The target was a phage-related protein from Mycobacteriaceae.

Target sequence: MKQIAWAGRALEDLKGFPREIVQRAGYQLFLLQTGELPKGAKPMPRIGSGCLELVVNGNGTWFRLLVAPNVDADTIWVLHCFQKKTNQTAAGDIQLAQQRLRQIP

Starting nanobody, numbered sequentially along the chain: DVQLVESGGGLVQPGGSLRLSCAASGRNLRRYIMGWFRQAPGKEREFIGAIEWRSGKKYYALSEYGRFTISRDNSKNTLYLQMNSLRPEDTAVYYCAARKPRTTVSDDLFAYWGQGTLVTVSS

Backbone model:
Amino acid sequence: MKQIAWAGRALEDLKGFPREIVQRAGYQLFLLQTGELPKGAKPMPRIGSGCLELVVNGNGTWFRLLVAPNVDADTIWVLHCFQKKTNQTAAGDIQLAQQRLRQIP
Amino acid sequence: DVQLVESGGGLVQPGGSLRLSCAASGRNLRRYIMGWFRQAPGKEREFIGAIEWRSGKKYYALSEYGRFTISRDNSKNTLYLQMNSLRPEDTAVYYCAARKPRTTVSDDLFAYWGQGTLVTVSS
């Protein structure tokens, strides 16, 4: 099973979310570590091949994790964690995830 | 089928420690992932962490950073949860659970559950 790594400020940003969102995100990341695809995960090829958007909603709010699960055989990289106002991922969030993906060694 | 029985719960003061045990019977655990969950009254069930039995590889929920340690003893078919620096908000019923690898067709990832052991953290 794979390990989790965090790009840039992604972990700090996630820990700033409501506690229930952090708990739900942690479980979805565990599912990815076991090789399962979390319900509602969306392919994000604009970020990179195999990249995903994980959906973590709570209390009428929209939270997202942008992840690169296939950078290597042993690691899932969490690129960006954010709250969004709509169902669409903003171009700025995609660009930040792309930048962070390029910075992985 | 796997049968799971938790033990080791009880009353403990803040700052204290407890070790929970989960005795498994029925099947060889080698192909299982074993997990710990908890549920406080009025709250949804919370994932604590898991261990892949064969490899011993561990996974922890982000919210439990550093205070809890999962381990297993293969010879005793027993899963453990070591809980340190306990706080009143850790008061809950603690459950162990087991899941098979992805070859199972079920949507329920953790199919086998114990009945739980109560941990109360109070001065």

All structures and changes in binding described here were computed predictions, not laboratory measurements.

The first step, E52Q+Y59T+L109P, was predicted to strengthen binding greatly. In the binder's CDR2, E52 had only grazed the target's M1, whereas glutamine lay against it and hydrogen-bonded to its backbone. T59 kept the tyrosine's contacts with target M1, F30 and Q33 and added a hydrogen bond to Q33. In CDR3, P109 still met target L31 but no longer E36. The new hydrogen bonds may have helped, although no substitution was tested alone. This variant became the working design.

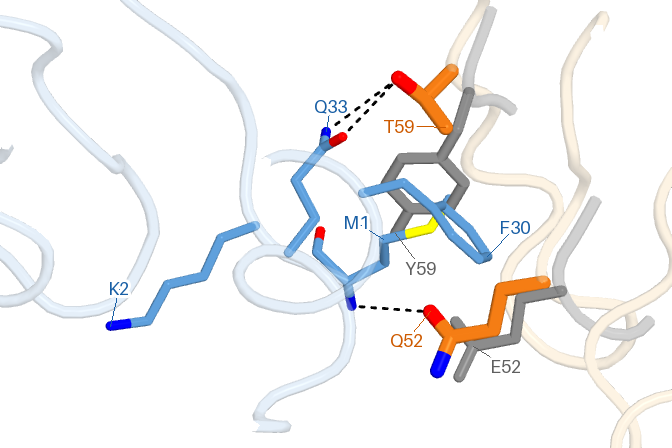
Y59T and E52Q near target M1, F30 and Q33, with old side chains in gray, new ones in orange and target residues in blue. Throughout, dashed lines are the polar contacts of just the one model drawn; the text counts only contacts that most of the models share.

With A50F+K57L+R102I, predicted binding was much weaker. The variant could not be placed reliably on the target. Of the replaced residues, only A50 had made firm contact, against F30 in a target helix, so a phenyl ring may have been too large for that space.

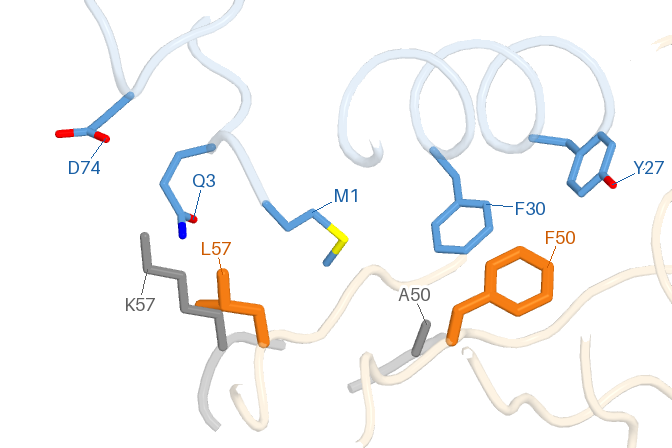
A50F and K57L with target M1, Q3, Y27, F30 and D74.

Q52I+K57S+R102S weakened the modelled interaction. Isoleucine still touched target M1, but its hydrocarbon side chain could not replace glutamine's hydrogen bond, and S57 made only marginal contact. CDR3 gained interactions with target E36 and L37 through S102, V105 and S106, apparently without making up the difference.

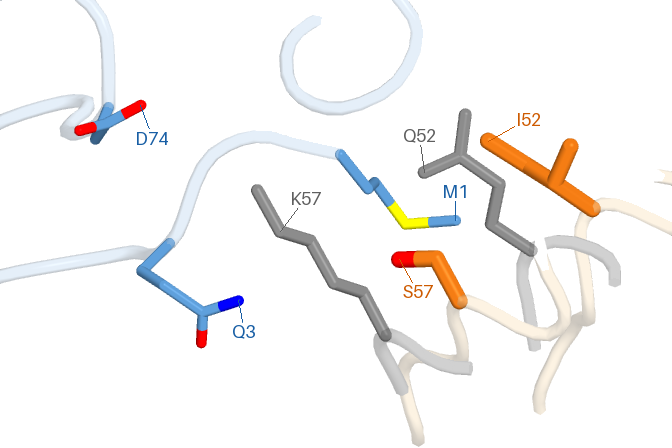
K57S and Q52I beside target M1, Q3 and D74.

The T59Q+R102N+S106F variant was predicted to bind more weakly. Glutamine at 59 preserved the hydrogen bond to target Q33 but lost threonine's contact with M1, a possible cause of the decline. In CDR3, N102 merely brushed target E36, and F106 reached target L37 and K39 without rescuing the combination.

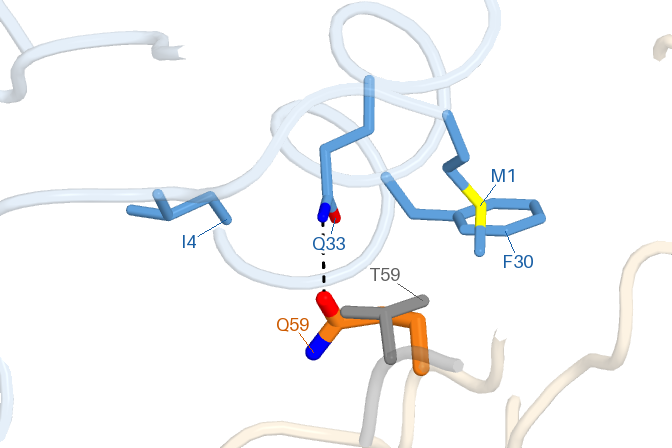
T59Q among target M1, I4, F30 and Q33.

K57N+R102T+S106V+F110I was predicted to diminish binding sharply, and no dependable model of the complex emerged. The binder's F110 had rested against target F30, while the other replaced residues had made little or no contact. The loss could not be traced to any one substitution.

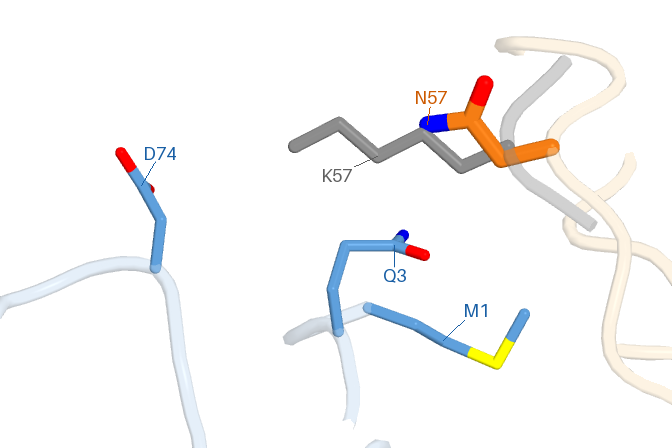
K57N near target M1, Q3 and D74.

T59Y+R99Y+R102N left predicted binding about the same. Tyrosine at 59 gave up the hydrogen bond to target Q33 while keeping the surrounding packing. In CDR3, R99 had formed a salt bridge with target E36 and a hydrogen bond with T34; Y99 hydrogen-bonded to both, suggesting that a neutral polar group could stand in for the charge. N102 stayed clear of the target. The working design was retained.

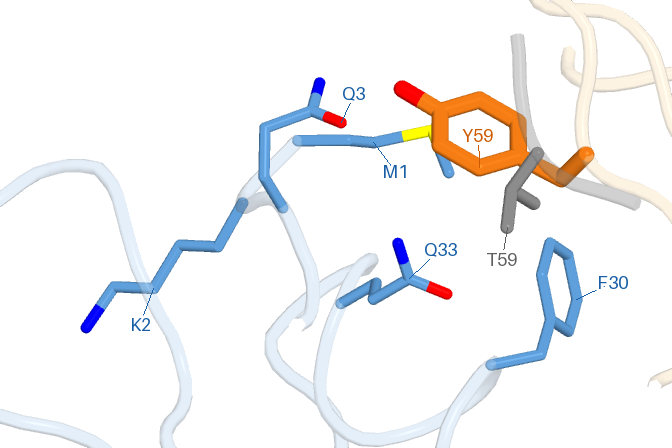
T59Y with target M1, F30 and Q33.

After Q52Y+R102A+D107P, the modelled interaction became far weaker. The binding geometry was too uncertain for new contacts to be read. A bulky tyrosine may have disturbed the fit of Q52 against target M1, or proline may have distorted CDR3 where D107 had lightly touched target K39.

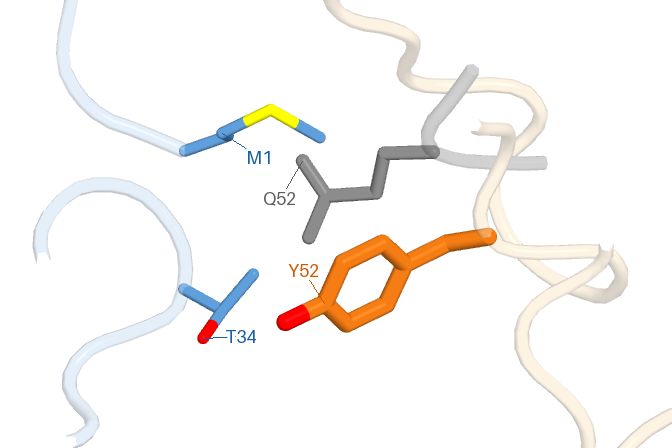
Q52Y beside target M1 and T34.

S106D+P109A+F110H was predicted to boost binding. The contacts offered little explanation: D106, like the serine before it, had no lasting partner, A109 lost proline's contact with target L31, and H110 lost phenylalanine's contact with target F30. The binder's R102 did settle against target E36, so CDR3 may have rearranged favorably. Packing by F110 was evidently dispensable in this setting, and all three substitutions entered the working design.

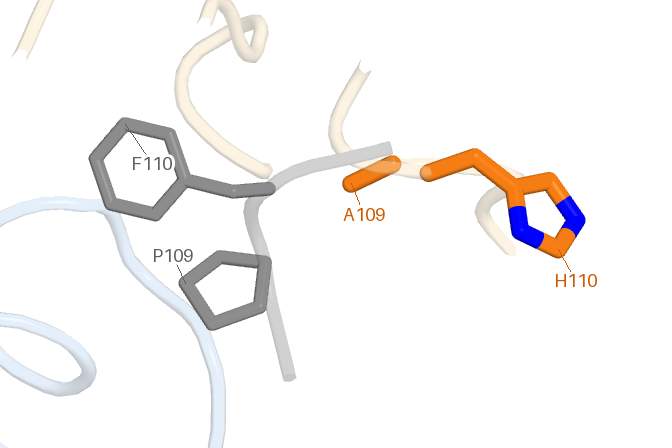
P109A and F110H, with the earlier binder superimposed on the new pose.

Predicted binding was weaker for Q52N+P101R+T103S. Asparagine carries the same amide as glutamine on a side chain one methylene shorter, and it lost both the hydrogen bond and the close packing with target M1. Neither R101 nor S103 engaged the target, leaving insufficient reach at 52 as a plausible explanation.

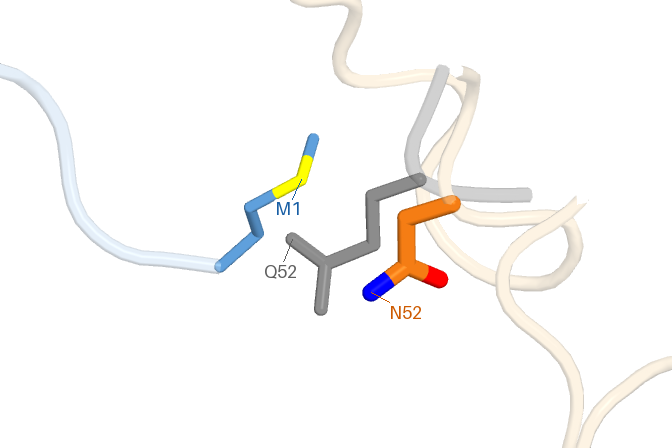
Q52N next to target M1.

The step K57T+R99W+P101S gave a much weaker modelled interaction. In the working design, K57 had come to hydrogen-bond with the backbone of target M1, which the shorter threonine did not do. Tryptophan lay against target F30 but gave up arginine's salt bridge to E36 and contact with T34, and S101 lost proline's faint touch on T34. Although the binder's R102 took over the pairing with E36, the lost polar interactions probably mattered more than the added aromatic contact.

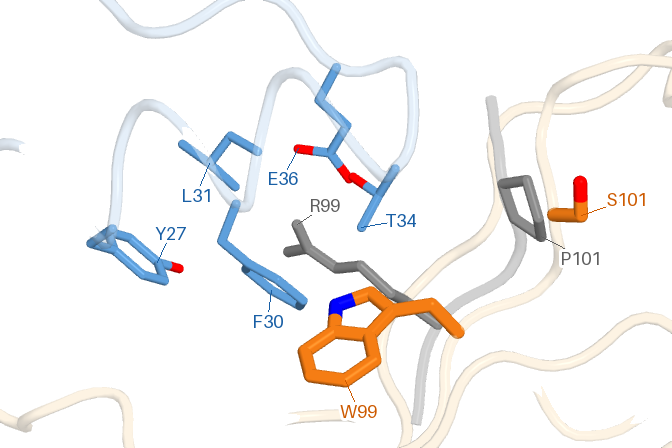
R99W and P101S with target Y27, F30, T34 and E36.

Q52R+K58L+R102T was predicted to weaken binding severely, leaving no well-defined complex. Binder K58 had been peripheral, but Q52 had held the backbone of target M1, and R102 had lain along target G35 and E36 with a main-chain hydrogen bond to T34. Such a bond does not require arginine, though a β-branched threonine might have altered the loop shape that supported it. Arginine at 52 may also have been too long.

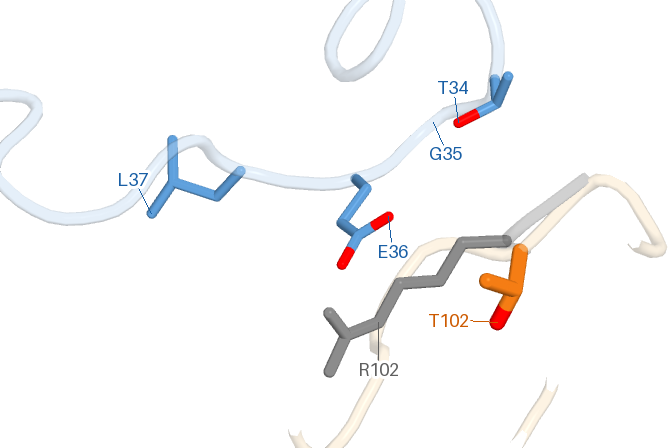
R102T alongside target T34, G35, E36 and L37.

The variant carrying K57R+K58R+A109P+A111K was predicted to bind more tightly. R57 kept lysine's hydrogen bond to the backbone of target M1, added packing against M1 and Q3, and formed a salt bridge with target D74. Arginine's long side chain and broad guanidinium group can serve several partners at once, which made it the likeliest contributor, though it was not isolated. R58 remained at the fringe, and neither P109 nor K111 made persistent contact. All four were carried into the working design.

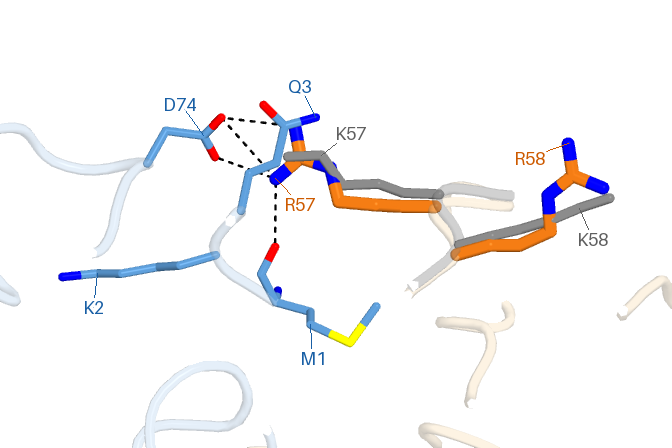
K57R and K58R near target M1, K2, Q3 and D74.

For A50E+R57K+R99L, predicted binding was far weaker, and the nanobody's placement was unresolved. Glutamate would have put a larger, charged group where A50 met target F30. Leucine could supply neither the hydrogen bond that R99 now made to target Y27 nor its salt bridge to E36, and lysine at 57 put the link to target D74 at risk. Any of these could have contributed.

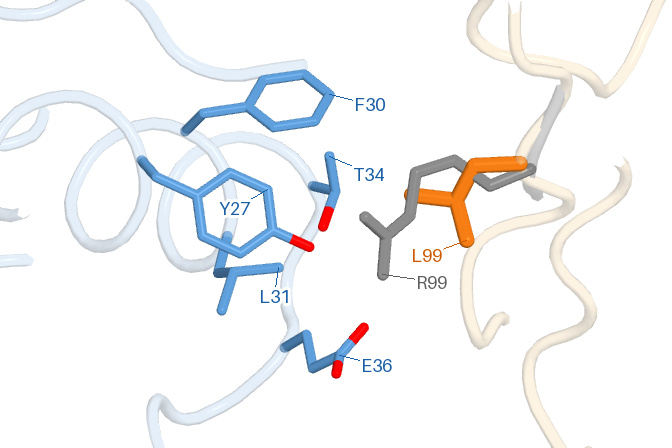
R99L with target Y27, F30 and E36, the variant superimposed on the earlier design's pose.

R58N+T59L+P101H weakened the modelled interaction markedly. Leucine kept threonine's contacts with target M1 and F30 but lost those with Q33, including the hydrogen bond. Nearby in the binder, Q52 lost its bond to the M1 backbone, R57 lost its packing on M1 and its salt bridge to target D74, and N58 made no lasting contact. This loosening of CDR2 apparently outweighed new contacts from H101 to target M1 and T34 and from binder E64 to target R19.

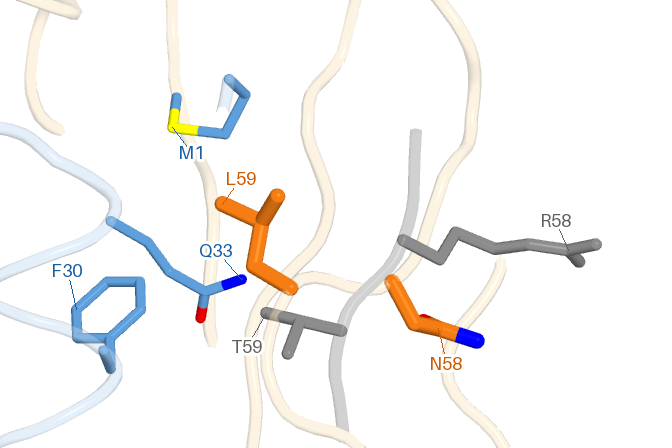
T59L and R58N with target M1, F30 and Q33.

Q52E+R57K+P101L was predicted to leave binding essentially unchanged. Glutamate reproduced glutamine's contacts with target M1, whereas lysine lost arginine's hold on target M1, Q3 and D74. Compensation may have come from L101, which sat more firmly against target T34 than proline had, and from a new salt bridge between binder K111 and target E36. The substitutions were not adopted.

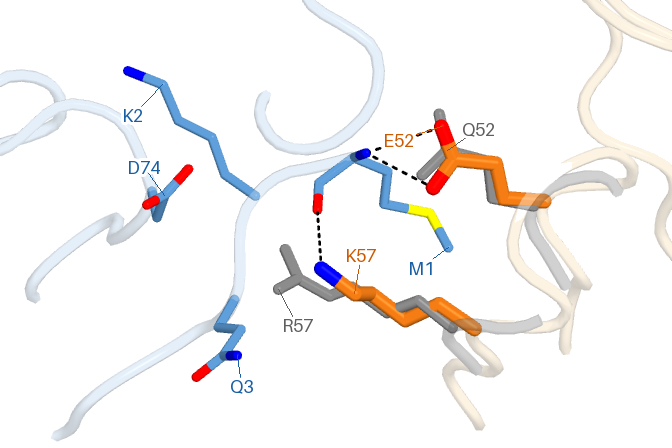
R57K and Q52E beside target M1, K2, Q3 and D74.

With Q52D+S55T+T59Y+P101R, the nanobody was predicted to bind much more weakly. The short aspartate still hydrogen-bonded to the backbone of target M1 but no longer packed against the residue. Y59 also bonded to that backbone, while losing contact with target F30 and the hydrogen bond to Q33. T55 and R101 made little or no contact. Elsewhere in CDR3, R102 released target T34 and G35, while P109 and H110 met target L31 and Y27, respectively. Since Y59 had been tolerated earlier, the loss probably depended on the accompanying substitutions.

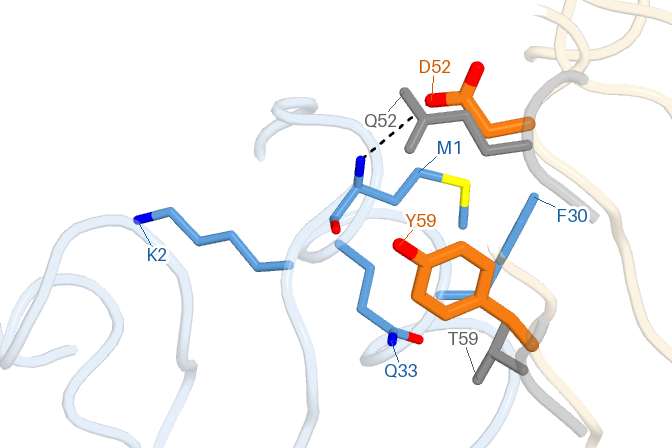
T59Y and Q52D with target M1, K2, F30 and Q33.

The best design overall was the working design from the twelfth step. It differed from the start by E52Q+K57R+K58R+Y59T+S106D+L109P+F110H+A111K and was predicted to bind far more tightly, with a confidently modelled interface.

Final sequence: DVQLVESGGGLVQPGGSLRLSCAASGRNLRRYIMGWFRQAPGKEREFIGAIQWRSGRRTYALSEYGRFTISRDNSKNTLYLQMNSLRPEDTAVYYCAARKPRTTVDDDPHKYWGQGTLVTVSS

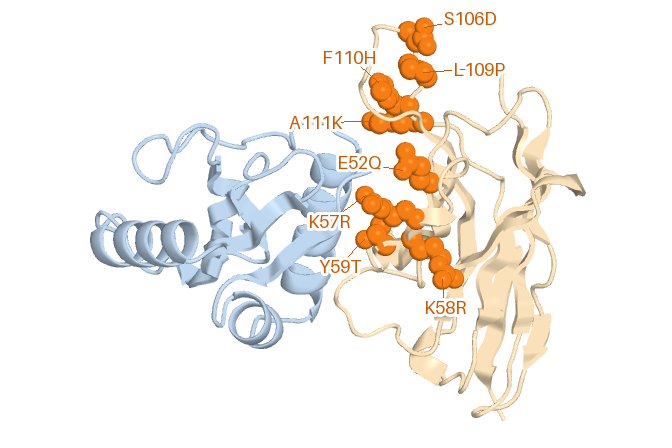
The final complex, with the target in pale blue, the binder in pale orange and side chains that differ from the start as orange spheres.

Taken together, the predictions favored a binder whose CDR2 gripped the target's N-terminus and the helical face bearing F30 and Q33. Because substitutions always came in groups, each preference was an inference. Binder position 52 suited a polar side chain of glutamine's length, with glutamate tolerated. Position 57 suited arginine, which spanned target M1, Q3 and D74. Threonine at 59 combined packing on M1 and F30 with a hydrogen bond to Q33, although tyrosine was acceptable in one combination, and a small alanine at 50 fitted against F30.

In CDR3, the models favored a residue at 99 able to make a polar bond to target E36, either arginine or possibly tyrosine, and a loop shape that laid R102 along target T34 and G35. The framework supplied much of the remaining interface: binder F37 and F47 met target Y27, L62 lay against the hydrophobic target residues W6, L11, L14 and V22, and E44 and E46 paired with target R24 and R19, respectively. These positions, like I33 in CDR1 against target M1, F30 and T34, were never varied.

The predictions argued against bulky or charged residues at binder position 50, shorter, nonpolar or much larger ones at 52, anything shorter than lysine at 57, leucine or glutamine at 59, and leucine or tryptophan at 99. Extra CDR3 contacts were seldom enough to preserve predicted binding once CDR2 had loosened its hold on the target.